Engineer: What is the target, and where does the antibody sit on it?

Analyst: It is nuclear transport factor 2 from Dictyostelium discoideum, and the site spans a helical face and neighbouring strands. Each effect rests on a model's assessment of a predicted interface, so structures and outcomes alike are computed, not measured.

Engineer: The target sequence is: MQSVDPQVVGVGKQFVEHYYGIFDSNRAGLTQIYQQQTTLTWEGKFLSGADAIVKHIVELPFQQTNRKINSIDCQQTYQPGIMITVTGTLIIDGEAKNQLKFVQVFNLASNNGSFLLINDFFRLVLD

The starting Fv, numbered sequentially along each chain, is: VH: EVQLVQSGAEVKKPGESLKISCKASGYEFTSYWINWVRQMPGKGLEWMGRIYPGDSDTNYAGKFKDQVTISADKSISTAYLQWSSLKASDTAMYYCARHFDQSWGYFDYWGQGTLVTVSS VL: DIQMTQSPSSLSASVGDRVTITCRASQDIRNYLNWYQQKPGKAPKLLIYWASYLQTGVPSRFSGSGSGTDFTFTISSLQPEDIATYYCQQYKNLPYTFGQGTKVEIK

Structure prediction before any mutation:
């Protein structure tokens, strides 16, 4: 039987809970997560480095976000690390009518007993 | 640290109203579903329903729909389970529990339980 | 609603014994199944998720298997602290539903 290592799933899910916990409560706190070497593609816009990334996120035109998470898929990578794909619904400013489907992909690199965010992709899923 | 702290035990008579609480701390309250689970004396666990405090989206198990109201006050990180008219058959332990996502959607933290006794 | 049926309702075993509990769903739930432990007077505690994945901090003597409609929970070597009632729970469809529970006692 083929399956993903439960430890990989546990780490990936914990990262997602932590990341969105910060994003949805105080986006400026994402400086704890984004590194100098991290790249983000946000709706097609490429950003490199923690300063540019966090500036972009803080300047997004909404006060509060929440997300109903549907799926979290994790796989170990050969680097080594963990690739994480998240799907869900983004809720803007507490408004049920302001619900946007999204996908986000995180690539974490293993670093001395912990994980660093290296790549981040965010897309709204348009029909 | 994640905690769900429930209100204390209640002794009530049939026909009375009741609202019990589940206060969350140590995480972003509005990002997790809060579930209510009933356990009648000597019996198993029954899922009653859930709320997403971020937008107040609620879901009920059919047998509890219109029997209870689930709500949340995100300003004080508290979820509620409420009856307008209690019955003796509502005597049970009531737990709150959280979950984050559907794909790994398990209840990772639970409240300590609130014992509700309804008798004449 | 998806009905979850556990077997047996209760069991007694000696320390060191292998314990097996089964759970059957009334329809295909793929791997959307959790196992919880509830000790007397306490809230339930998650042991197994996605049918077979061990929660962090849970001893390796606990395991789960199965998919679809038939699931198995195993304690490879029963310990005194494993006295509890064990529940399966499906989360594929609302309403979420639990099995009726299996009470495990030491002889």
């Amino acid at each position: 039987m083929q399956s993903v290592d439960p430890q990989v799933v546990g780490v990936g899910k914990q990262f997602v809970e932590h990341y969105y916990g910060i994003f949805d409560s105080n986006r400026a706190g994402l400086t704890q997560i984004y590194q100098q070497q991290t790249t983000l593609t946000w709706e097609g816009k490429f950003l490199s480095g923690a300063d540019a990334i966090v500036k972009h996120i803080v300047e997004l035109p909404f006060q509060q976000t929440n997300r109903k998470i549907n799926s979290i898929d994790c796989q170990q990578t050969y680097q080594p690390g963990i690739m994480i794909t998240v799907t869900g619904t983004l809720i803007i400013d507490g408004e049920a009518k302001n619900q946007l489907k999204f996908v986000q992909v995180f690539n974490l690199a293993s670093n001395n007993g912990s994980f660093l965010l290296i790549n981040d992709f965010f897309r709204l899923v348009l029909d | 640290e994640v905690q769900l702290v429930q209100s204390g035990a209640e002794v009530k008579k049939p026909g009375e109203s009741l609202k019990i609480s589940c206060k969350a701390s140590g995480y972003e309250f509005t990002s997790y579903w809060i579930n209510w689970v009933r356990q009648m004396p000597g019996k198993g666990l029954e899922w009653m329903g859930r709320i997403y405090p971020g937008d107040s989206d609620t879901n009920y198990a059919g047998k509890f729909k219109d029997q209870v109201t689930i709500s949340a006050d995100k300003s004080i990180s508290t979820a509620y389970l409420q009856w307008s008219s209690l019955k003796a058959s509502d005597t049970a332990m009531y737990y709150c529990a959280r979950h984050f996502d559907q794909s790994w959607g398990y209840f990772d933290y639970w409240g300590q339980g609130t014992l509700v006794t309804v008798s004449s | 609603d998806i009905q979850m049926t556990q077997s047996p309702s209760s069991l007694s075993a000696s320390v060191g014994d292998r314990v097996t509990i089964t759970c059957r769903a009334s329809q295909d739930i793929r791997n959307y199944l959790n196992w919880y432990q509830q000790k007397p007077g306490k809230a339930p505690k998650l042991l197994i998720y996605w049918a077979s994945y061990l929660q962090t901090g849970v001893p390796s003597r606990f395991s789960g298997s199965g998919s679809g409609t038939d699931f198995t929970f195993t304690i490879s070597s029963l310990q005194p602290e494993d006295i509890a009632t064990y529940y399966c729970q499906q989360y594929k469809n609302l309403p979420y539903t639990f099995g009726q529970g299996t009470k495990v006692e030491i002889k």

What does heavy-chain F100K do?

Analyst: F100, in CDR-H3, rests against target V16, E17, I69 and I72. With lysine, predicted binding is far weaker, and no reliable pose emerges. This largely hydrophobic patch probably suits a ring better than a flexible, charged side chain.

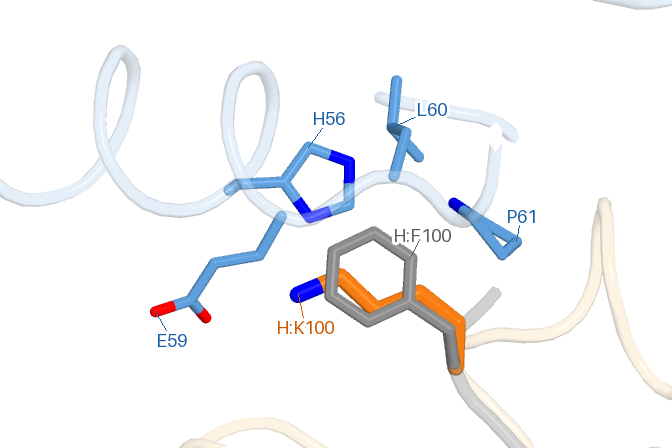
Heavy-chain F100K is shown near target H56, E59, L60 and P61, with the old side chain overlaid in gray, the new one orange and target residues blue. These views use one predicted model apiece and draw its polar contacts as dashes; a bond that most other predictions lack is treated as absent in the text.

Engineer: And heavy-chain D55W/F100W?

Analyst: D55, in CDR-H2, forms a salt bridge with target K68, touches I91 and hydrogen-bonds to Q99, while F100 covers the patch just described. The pair is predicted to impair binding severely, leaving the pose uncertain. Losing the salt bridge or crowding either site could be responsible.

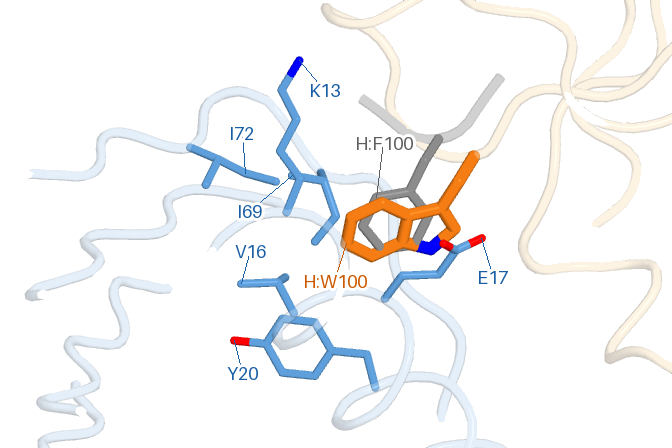
Heavy-chain F100W is shown with target K13, V16, E17, Y20, I69 and I72.

Engineer: What about heavy-chain D101N?

Analyst: D101, in CDR-H3, forms a salt bridge with target K13 and lies against I69 and I72. Predicted binding is greatly reduced, with no dependable pose. Asparagine has nearly the same shape, so the negative charge is probably what matters.

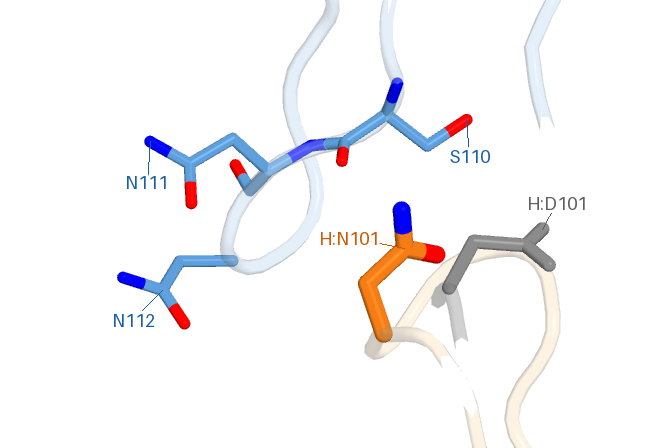
Heavy-chain D101N is shown in an overlay with target S110, N111 and N112.

Engineer: How does heavy-chain S31N/F100Y fare?

Analyst: S31, in CDR-H1, only grazes target D24, N66 and R67, and F100 sits between helix and strand. Predicted binding is improved, and this candidate replaces the start as the reference. N31 rests against target D24 and hydrogen-bonds to D24, N66 and the Y20 backbone, while Y100 keeps the phenylalanine's contacts. The longer amide plausibly reaches partners that serine cannot, although neither substitution can be credited separately.

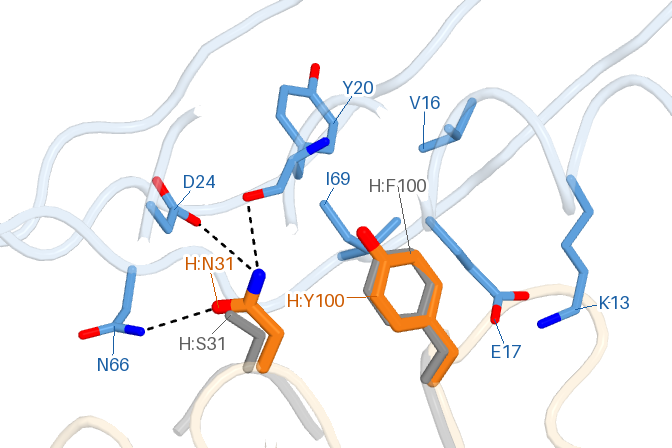
Heavy-chain S31N/F100Y is shown with target K13, V16, E17, Y20, D24, N66 and I69.

Engineer: From that reference, what does heavy-chain N31S/D101N do?

Analyst: N31 holds those hydrogen bonds around target D24, and D101 pairs with target K13. The candidate underperforms badly in silico and cannot be placed with confidence. D101N is already damaging alone, so this says little about the separate cost of serine.

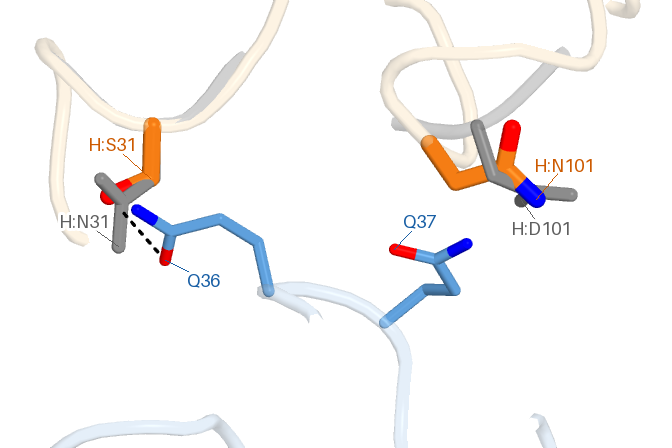
Heavy-chain N31S/D101N is shown in an overlay with target Q36 and Q37.

Engineer: What happens with light-chain Y49I?

Analyst: This framework tyrosine just brushes target P6, V9 and G10. Predicted binding is much weaker, and the pose is unresolved. Such faint contacts do not explain the loss, though the ring may support nearby binding loops.

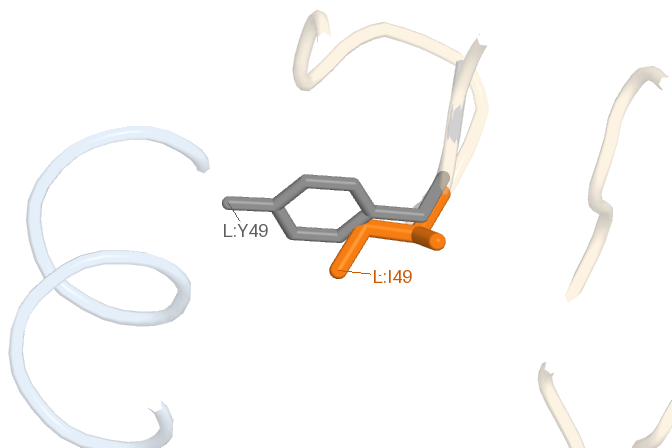
Light-chain Y49I is shown with the old binder laid onto the new pose.

Engineer: And heavy-chain N31S/W33F?

Analyst: N31 bonds to target Y20, D24 and N66, and W33, also in CDR-H1, lies against target K68. Together the substitutions are predicted to impair binding greatly, with no trustworthy pose. Both side chains shrink, which may cost hydrogen bonds and cover for the lysine, but their effects cannot be separated.

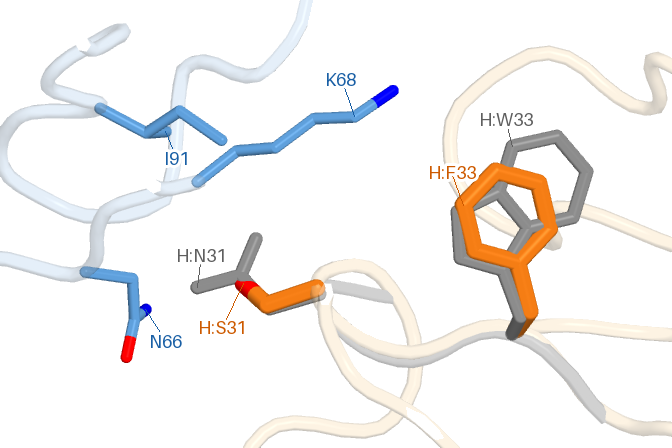
Heavy-chain N31S/W33F is shown in an overlay with target N66, K68 and I91.

Engineer: What about heavy-chain Y32H, between those positions?

Analyst: Y32 leans on target E17 and hydrogen-bonds to it. Predicted binding is sharply reduced, and no clear pose remains. Histidine can donate a hydrogen bond too, but probably lacks the reach of the tyrosine hydroxyl.

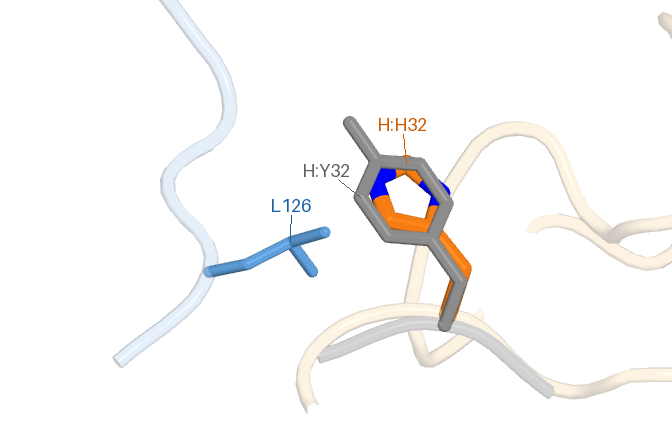
Heavy-chain Y32H is shown in an overlay with target L126.

Engineer: How does heavy-chain Q102E compare?

Analyst: Q102, in CDR-H3, makes backbone-to-backbone hydrogen bonds with target I69 and N70 and rests against N70. Predicted binding is stronger, so E102 joins the reference. Glutamate makes the same contacts, which leaves the gain unexplained. Its charge might complement a site that includes target K13 and K68, but no new salt bridge appears.

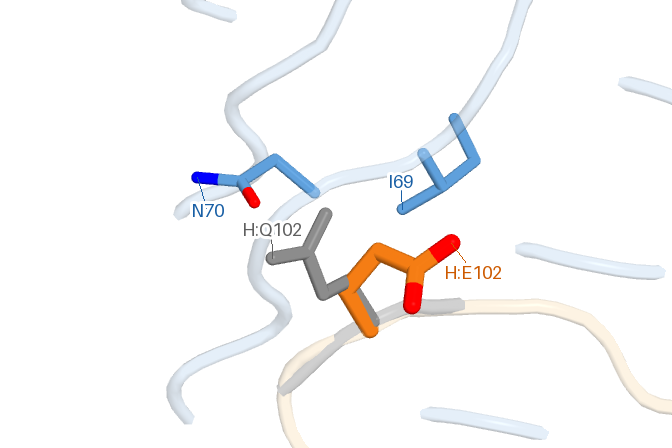
Heavy-chain Q102E is shown with target I69 and N70.

Engineer: What does heavy-chain E28Q do?

Analyst: E28, in CDR-H1, has only glancing contact with target G21 and S25. Predicted binding is essentially unchanged, and the reference keeps E28. Glutamine skims those residues and D24, while heavy-chain N31 and Y52 lose their packing against target D24 and R67, respectively. The charge at this position seems to matter little.

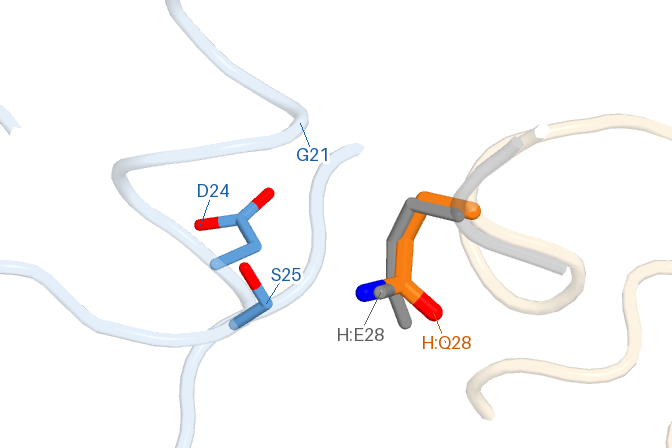
Heavy-chain E28Q is shown with target G21, D24 and S25.

Engineer: And heavy-chain S103Y?

Analyst: S103, in CDR-H3, pairs its backbone with that of target N70, touches S71 and hydrogen-bonds to the I72 backbone. This candidate underperforms in silico. Tyrosine keeps the first two contacts but loses the bond to I72, suggesting that the small serine places its hydroxyl better along the strand. Light-chain Y53 gains packing against target V4, but heavy-chain N31, Y52 and D57 lose theirs against target D24, R67 and K68, respectively.

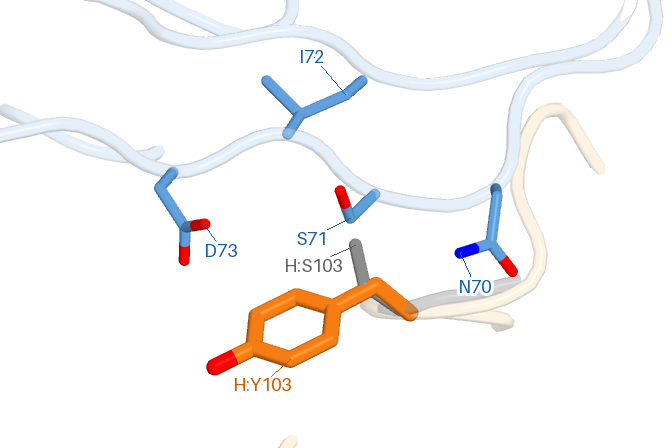
Heavy-chain S103Y is shown with target N70, S71, I72 and D73.

Engineer: What happens with heavy-chain E28H?

Analyst: E28 again starts out scarcely meeting target G21 and S25. Histidine is predicted to improve binding slightly and is carried into the reference. It settles against target G21, D24 and S25 and hydrogen-bonds to the D24 backbone. Light-chain Y49 also gains a hydrogen bond to the target P6 backbone. The flat ring may fit this helical surface better than flexible glutamate or glutamine.

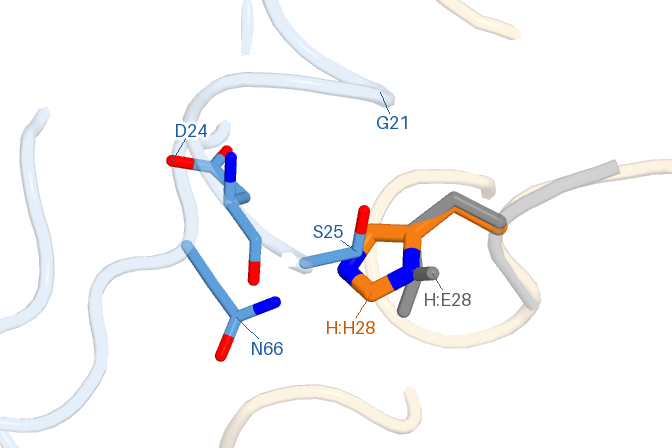
Heavy-chain E28H is shown with target G21, D24, S25 and N66.

Engineer: How does light-chain Y49V fare?

Analyst: In this reference, Y49 bonds to the target P6 backbone and lies against V9. Predicted binding is reduced. Valine makes no lasting target contact, and heavy-chain H28 and N31 lose packing around target D24. Heavy-chain H28 does gain a bond to the target G21 backbone, and W104 gains packing against target K13 and I72. Since isoleucine also underperforms, the position probably needs more reach or aromatic surface than either branched residue offers.

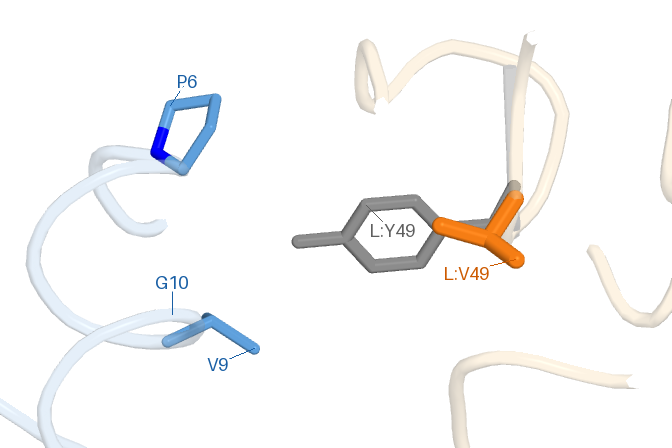
Light-chain Y49V is shown with target P6, V9 and G10.

Engineer: What about heavy-chain Y32H/E102N?

Analyst: Y32 hydrogen-bonds to target E17, and E102 pairs with the backbone of target I69 and N70. Predicted binding is far weaker. H32 hardly reaches E17, whereas N102 keeps the backbone pairing and adds a hydrogen bond to N70. The contacts of heavy-chain H28 and N31 also shift. Y32H is the likelier cause, given its effect alone, though losing the E102 charge may contribute.

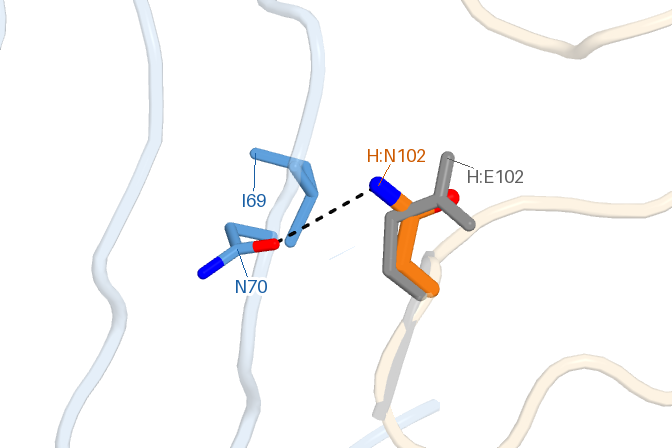
Heavy-chain E102N is shown with target I69 and N70.

Engineer: Which candidate ranks highest overall?

Analyst: The one carrying heavy-chain E28H/S31N/F100Y/Q102E, whose predicted binding is far stronger than the start's, with a confidently modelled interface. Its sequence is: VH: EVQLVQSGAEVKKPGESLKISCKASGYHFTNYWINWVRQMPGKGLEWMGRIYPGDSDTNYAGKFKDQVTISADKSISTAYLQWSSLKASDTAMYYCARHYDESWGYFDYWGQGTLVTVSS VL: DIQMTQSPSSLSASVGDRVTITCRASQDIRNYLNWYQQKPGKAPKLLIYWASYLQTGVPSRFSGSGSGTDFTFTISSLQPEDIATYYCQQYKNLPYTFGQGTKVEIK

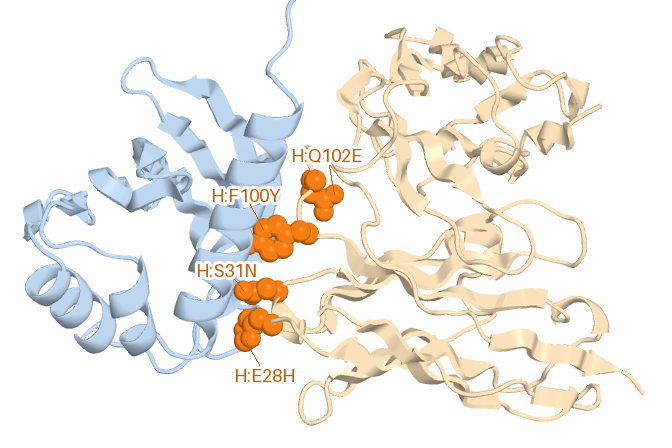
The whole complex shows the target in pale blue and the binder in pale orange, with the heavy-chain E28H/S31N/F100Y/Q102E side chains as orange spheres.

Engineer: What does this target want from a binder?

Analyst: The predictions favor a single aromatic ring at heavy-chain 100 against target V16, I69 and I72, aspartate at heavy-chain 101 for target K13, and tyrosine at heavy-chain 32 for target E17. Where CDR-H3 pairs with the target strand, they prefer acidic E102 and small S103. Near target D24, they favor heavy-chain N31, supported only in combination with Y100, and slightly favor H28. Light-chain Y49 is worth keeping despite its framework location. So are heavy-chain W33 and D55 around target K68, though that evidence comes from paired substitutions.

They disfavor putting lysine on the hydrophobic patch, neutralizing heavy-chain D101, placing a bulky ring at heavy-chain 103, and shortening heavy-chain Y32 or light-chain Y49.